# Editing a nanobody against a Sphingobacterium DUF2283 protein

The target is a DUF2283 domain-containing protein from Sphingobacterium, possibly just one domain of it: MPKTKSAIRVKDTEGLTHIIYLDSIVSYHERKDDKGIINGSEIELKNGKCVAVMIRLDNLIDVLARAKAGISET

The starting binder is a 116-residue nanobody: QVQLVESGGGLVRTGGSLRLSCAASGSDFSNYYFKWYRQAPGLQREWIATILNNNFSGYASSVEGRFTGSRENEETVYLYLNNLEPEDTAVYYCEVVNVDTGESYWGQGTQVTVSS

Predicted starting complex, target first:
């Protein structure tokens, strides 16, 4: 059975979809707008790039948890 | 049947510290992760931390750097509350979540009160 890399699909703040592999993520944290209001998350990747995404961190971690578990197909 | 029990709350002065515990029972929790929330009087419940394992956790900005979660084993997580302020006064709740189904269970909460 081949090992499958887990990935998530998220939209950035410009509406573009990213496929991000879990093993490429270095860190993540809440993202604030210019007024200090939390409106998403920021993901730092191994290649040094940061992706500003619309999903709030609470929900992002839920998605990451399921992707890491390799959610079974039924 | 699944039960979650939070403990460790209490009265502490500003700048103080507490350790909260969440103990789950009644199932195999190896495929579960834990979340912490709090609810101050008159406010909506606020997510503050998620603890998947000791290498994978996340925190709300309001507590990042002051609160640290850890997972002792499959049934038990801790939340270390440091440098507490009066606005941290709330009932703190633990939730355990099945990674496959998203089904979850909640504890009854533990009160944290921070006095000046």

The site centers on a target helix running through Leu57, Asp58, Ile61, Asp62, Leu64, Ala65, Arg66, Lys68 and Ala69. Nearby lie Ile71 in a loop, Leu22 in another helix, and a strand bearing Tyr28 and Glu30. Numbering is sequential along each chain, not by an antibody scheme.

All structures and binding effects here come from a model's predictions, not from measurements. Each variant is made from and compared with the template, the best design so far.

## 1. What does Asn55→Arg + Ser57→Thr + Gly102→Leu do?

It is predicted to diminish binding, so the starting design remains the template. In CDR2, position 55 still lacks a steady partner, and Thr57 keeps serine's backbone hydrogen bond to target Tyr28. In CDR3, Leu102 packs against target Arg66, which glycine only grazed. Binder Leu52 and Val99 also gain contacts, leaving the decline unexplained.

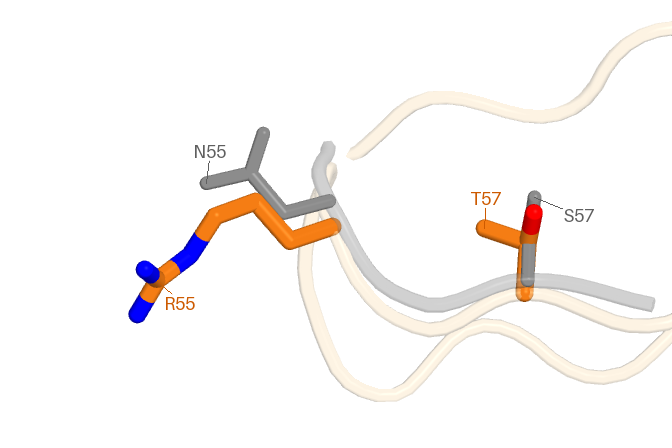
Ser57→Thr and Asn55→Arg, with old side chains gray and new ones orange; target residues, blue in other close-ups, are too distant to draw. In every panel, a dashed line is a polar contact in that particular model; only those that persist from model to model count as bonds in the text.

## 2. How does Leu52→Pro + Phe56→Gly + Tyr59→Lys fare?

Predicted binding diminishes sharply, and no reliable complex emerges. In the template's CDR2, Leu52 rests on target Ala65, Phe56 lies against target Tyr28 and Leu64, and Tyr59 brushes the site. Removing so much hydrophobic surface probably hurts, and proline may distort the loop.

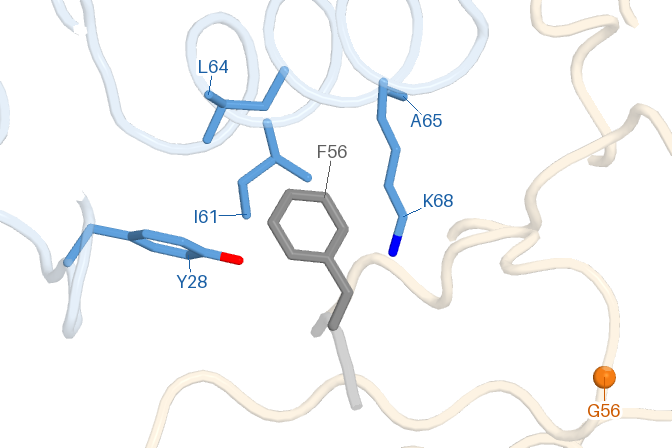
Phe56→Gly overlaid on the template's pose, near target Tyr28, Ile61 and Leu64.

## 3. What follows from Asn53→Val + Gly58→Arg?

This variant is predicted to diminish binding greatly, with no trustworthy pose. Asn53 only skimmed target Lys68, while Gly58 sat beside target Tyr28 and Ile61. A long, charged arginine may not fit there, though the two CDR2 edits cannot be separated.

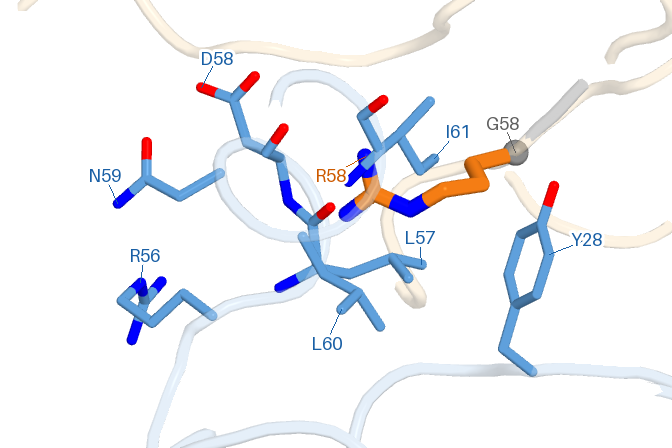
Gly58→Arg overlaid on the template's pose, near target Tyr28, Leu57 and Ile61.

## 4. What happens with Phe56→Val + Gly58→Arg + Gly102→Asp?

The model predicts much diminished binding and cannot place the binder confidently. Valine has less reach than the ring that met target Tyr28 and Leu64, and arginine may again crowd position 58. Asp102 could in principle pair with target Arg66, but no dependable structure shows it.

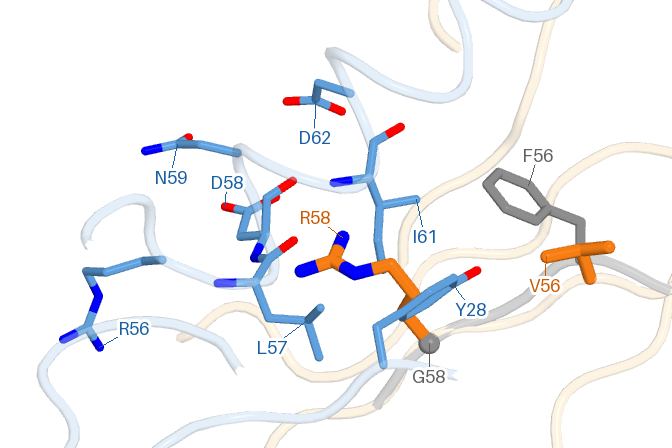
Phe56→Val and Gly58→Arg overlaid on the template's pose, near target Tyr28, Leu57 and Ile61.

## 5. What comes of Asn55→Arg + Val99→Ala + Asp100→Val?

These edits are predicted to boost binding and form the new template. Previously unpartnered, position 55 now hydrogen-bonds to the backbone of target Ile25. In CDR3, Ala99 packs against target Ala65 where valine met Ala69, and Val100, like the aspartate before it, touches only lightly. Binder Phe56 trades target Leu64 for Leu22, and binder Trp47 leaves target Ile61. Arg55 also appeared in variant 1, so the smaller, uncharged CDR3 pair may be what helps.

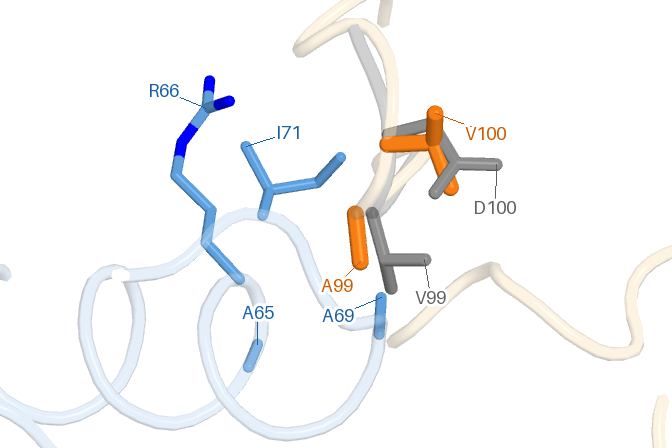
Val99→Ala and Asp100→Val beside target Ala65, Arg66, Ala69 and Ile71.

## 6. What does Lys35→Ala + Thr50→Leu do?

Binding is predicted to diminish steeply, leaving the pose uncertain. Lys35 in CDR1 formed salt bridges with target Asp58 and Asp62, which alanine cannot make. Thr50 in CDR2 nestled against target Ile61, where leucine may be too bulky.

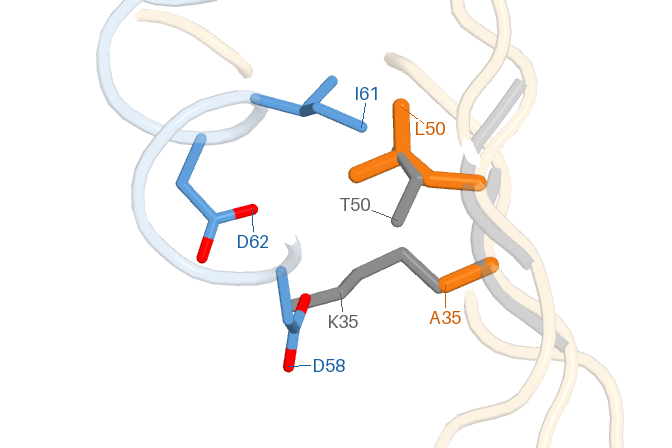
Thr50→Leu and Lys35→Ala overlaid on the template's pose, near target Asp58, Ile61 and Asp62.

## 7. How does Thr50→Arg + Leu52→Ser fare?

The pair is predicted to diminish binding heavily, and no convincing complex forms. Thr50 and Leu52 covered target Ile61 and Ala65. A large charged residue and a small polar one seem poorly suited to that nonpolar patch.

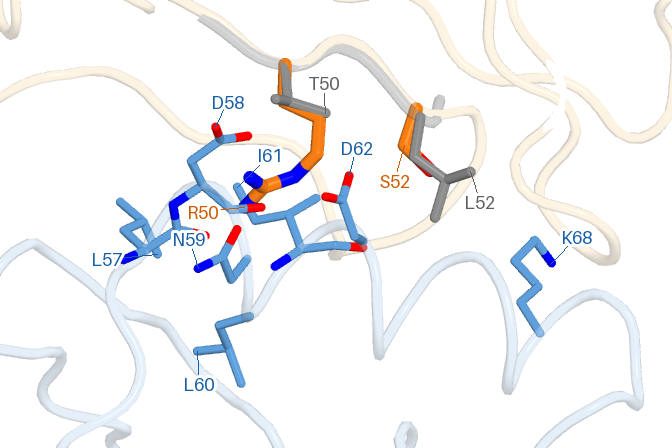
Thr50→Arg and Leu52→Ser overlaid on the template's pose, near target Ile61, Asp62 and Lys68.

## 8. What follows from Ser57→Thr + Ala99→Ile + Val100→Asp?

Predicted binding is greatly diminished. Thr57 preserves the backbone bond to target Tyr28, but Ile99 packs against target Ala69 instead of Ala65, and Asp100 loses valine's light contacts. Binder Phe56 returns from target Leu22 to Leu64. This largely undoes variant 5, suggesting that added bulk at 99, charge at 100, or both are unfavorable.

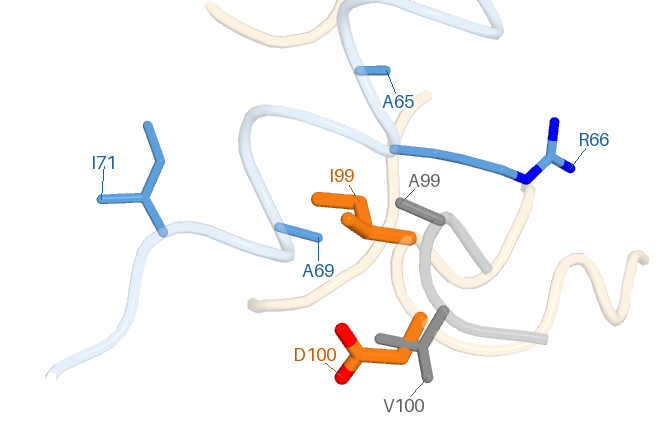
Ala99→Ile and Val100→Asp beside target Ala65, Arg66, Ala69 and Ile71.

## 9. What happens with Thr50→Met + Gly58→Phe + Ala99→Trp?

The model expects far diminished binding and finds no reliable pose. All three original residues lie close to the target helix: Thr50 and Gly58 by its Ile61, Ala99 by its Ala65. Enlarging them together probably keeps the surfaces apart.

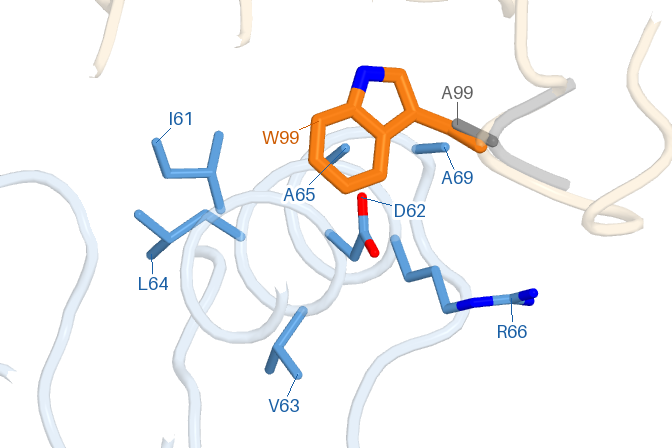
Ala99→Trp overlaid on the template's pose, near target Asp62, Ala65, Arg66 and Ala69.

## 10. What comes of Tyr59→Asp + Thr101→Pro?

It is predicted to diminish binding severely. Tyr59 grazed target Glu30 and Leu57, whereas aspartate grazes only Leu57. Position 101 in CDR3 has no steady contact either way. Binder Lys35 and Trp47 lose their polar bonds to target Asp58, so the damage may be indirect, through added negative charge near an acidic surface or a reshaped loop.

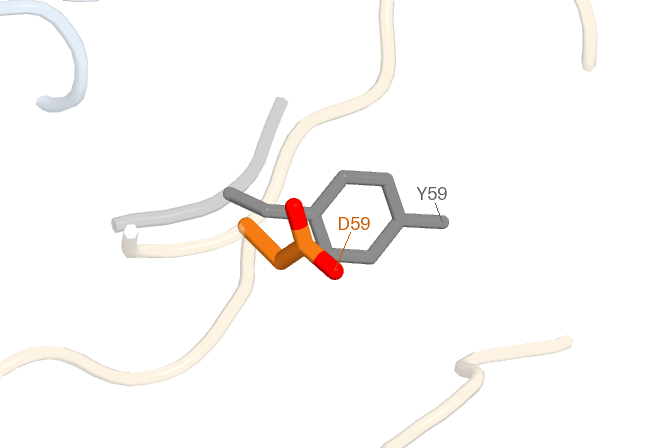
Tyr59→Asp, with no target residue near enough to draw.

## 11. What does Tyr33→Ala + Lys35→Val do?

A large drop in binding is predicted, with no dependable pose. Tyr33 hydrogen-bonded to target Asp62 and packed against both it and Ala65, while Lys35 paired with the helix's aspartates. These short, nonpolar CDR1 replacements offer the acids neither a hydrogen-bonding side chain nor an opposite charge.

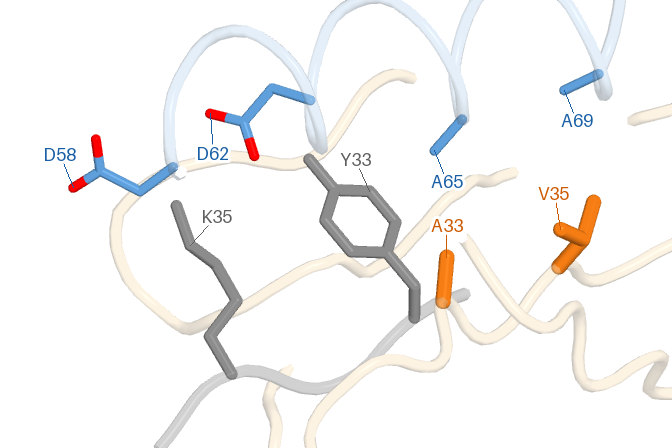
Tyr33→Ala and Lys35→Val near target Asp58, Asp62 and Ala65.

## 12. How does Tyr33→Thr + Thr101→Glu fare?

Predicted binding diminishes drastically, and the binder's placement becomes uncertain. Threonine retains a hydroxyl but probably lacks tyrosine's reach to target Asp62 and its broad contact with Ala65. Thr101 had no steady partner, making Tyr33 the likelier loss, though the new charge could contribute.

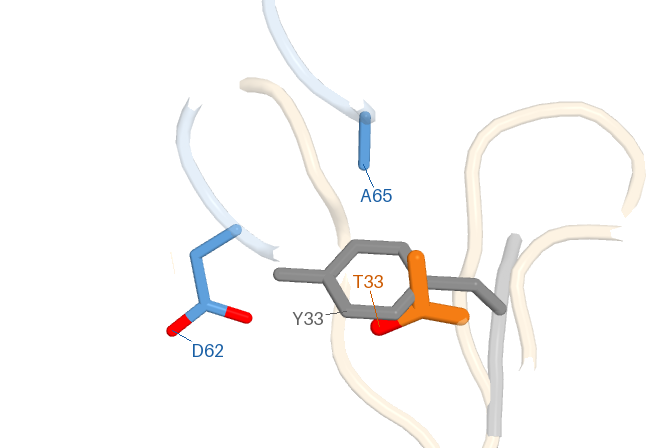
Tyr33→Thr near target Asp62 and Ala65.

## 13. What follows from Asn53→Asp + Arg55→Lys?

The pair is predicted to boost binding and becomes the template. Asp53 turns a glancing contact with target Lys68 into a salt bridge, adding charge with little change in shape. Lys55 gives up arginine's bond to target Ile25, so the new bridge is the more plausible source of the gain.

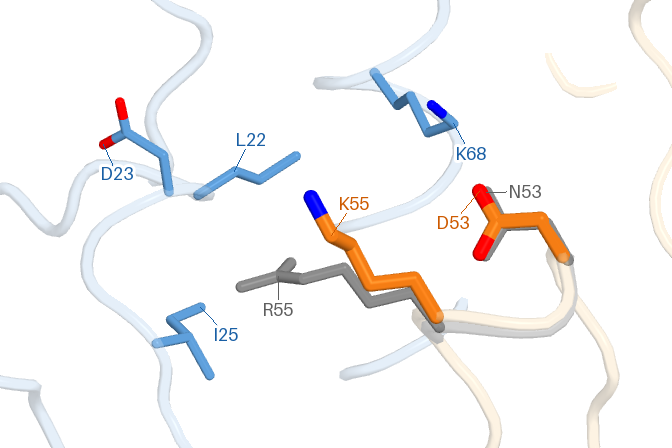
Arg55→Lys and Asn53→Asp near target Leu22, Asp23, Ile25 and Lys68.

## 14. What happens with Leu52→Ile + Ser57→Thr + Gly102→Leu?

Binding is predicted to get a boost, and all three edits enter the template. Leu52 met target Ala65 and Lys68, whereas Ile52 covers the hydrophobic trio Ile61, Leu64 and Ala65. Thr57 keeps its backbone bond, and Leu102 adds packing against target Arg66. Binder Trp47 regains target Ile61, while binder Phe56 leaves target Tyr28. Thr57 and Leu102 were both in variant 1, which points toward Ile52, although that template differed.

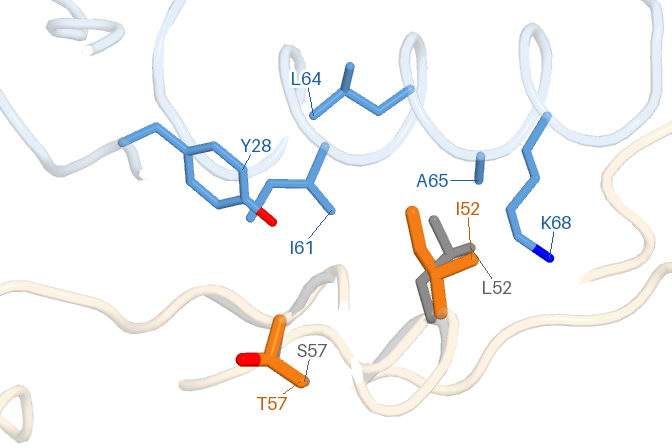
Leu52→Ile and Ser57→Thr near target Tyr28, Ile61, Leu64 and Ala65.

## 15. What comes of Ala99→Val + Val100→Tyr + Leu102→Gly?

Predicted binding is about unchanged, and the template stays. CDR3 loses its hold on target Arg66: the backbone hydrogen bonds at 99 and 100, and the packing at 102. Instead, Val99 meets target Ala69 and Tyr100 reaches target Ile71. These exchanges apparently balance.

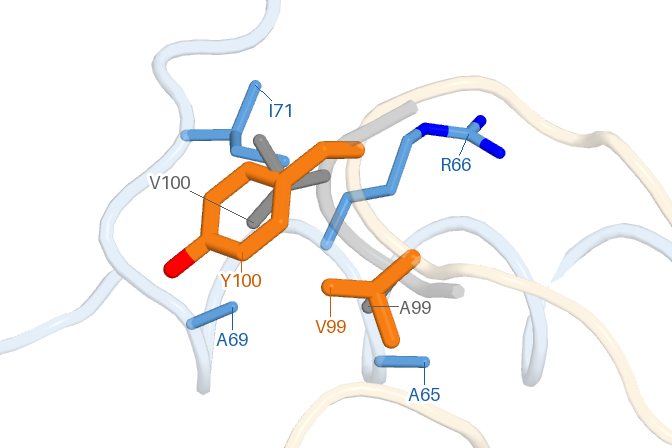
Ala99→Val and Val100→Tyr beside target Ala65, Arg66, Ala69 and Ile71.

## 16. What does Ile52→Tyr + Thr57→Met + Ala99→Ile do?

The variant is predicted to diminish binding substantially. Tyr52 abandons target Ile61 and Leu64, resting on Ala65 and Lys68, while Met57 retains the backbone bond to target Tyr28. Ile99 keeps its bond to target Arg66 and adds packing from Ala65 to Ile71. Those extra contacts do not compensate, perhaps because the larger residues spoil the fit.

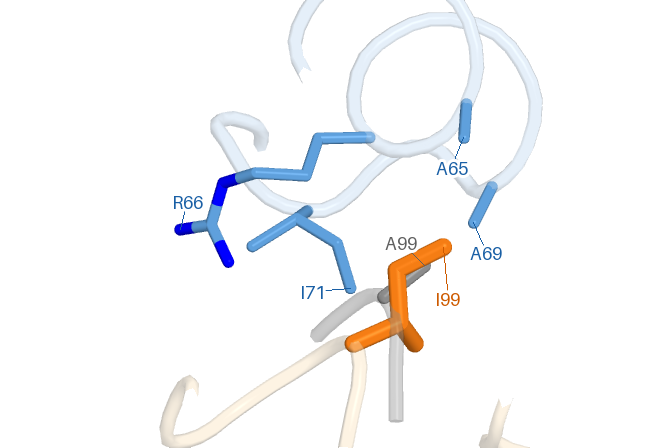
Ala99→Ile beside target Ala65, Arg66, Ala69 and Ile71.

## 17. How does Lys35→Arg + Gly58→Asp fare?

Much diminished binding is predicted, with no credible pose. Lys35 now bridges only to target Asp62, and arginine keeps the charge but changes the geometry. Aspartate replaces the binder's glycine with an acid beside target Tyr28 and Ile61. Either edit could be responsible.

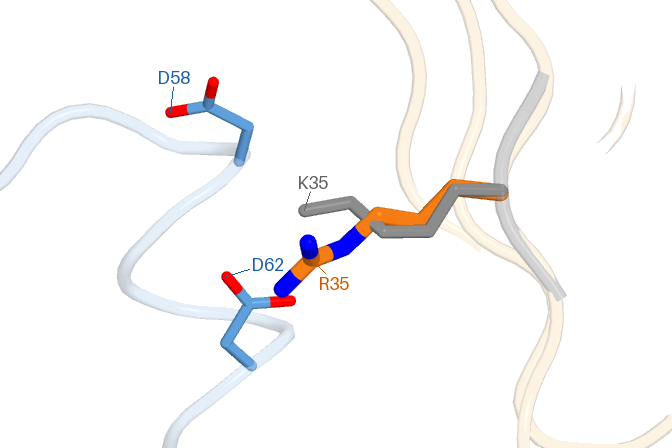
Lys35→Arg overlaid on the template's pose, near target Asp58 and Asp62.

## What the target wants

The best design overall is variant 14: QVQLVESGGGLVRTGGSLRLSCAASGSDFSNYYFKWYRQAPGLQREWIATIIDNKFTGYASSVEGRFTGSRENEETVYLYLNNLEPEDTAVYYCEVVNAVTLESYWGQGTQVTVSS

It carries Leu52→Ile + Asn53→Asp + Asn55→Lys + Ser57→Thr + Val99→Ala + Asp100→Val + Gly102→Leu. Its interface is modelled confidently, and its predicted binding is far better than the start's.

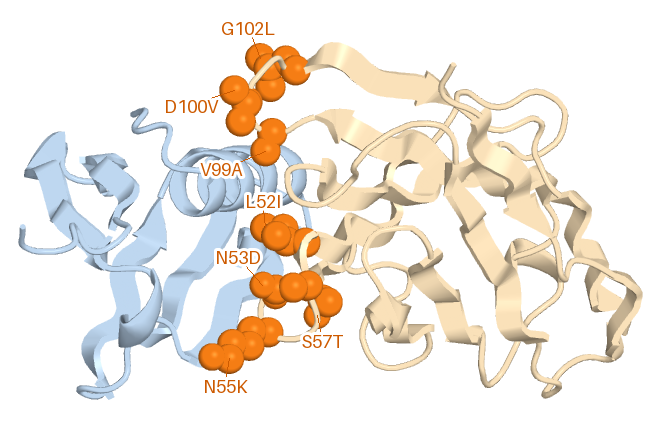
The final complex, target pale blue and binder pale orange, with side chains that differ from the start as orange spheres.

The predictions favor meeting the helix's charges with binder Tyr33 and Lys35 at target Asp62, and binder Asp53 at target Lys68. Its hydrophobic face, from Leu57 to Ala65, suits framework Trp47, a compact Thr50 and a branched Ile52, with binder Phe56 covering target Leu22 nearby. Binder Thr57 and Ser61 hydrogen-bond to the target strand at Tyr28 and Glu30.

In CDR3, the predictions favor a small residue at 99 and an uncharged one at 100. Ala99, Val100 and Leu102 engage target Arg66, though an arrangement reaching target Ala69 and Ile71 does about as well.

They disfavor replacing Tyr33, Lys35 or Gly58, shrinking Phe56, enlarging Thr50, putting a charge in place of Tyr59, or going beyond valine's size at 99. Each of these came with other edits, so the warnings are inferred from patterns across variants.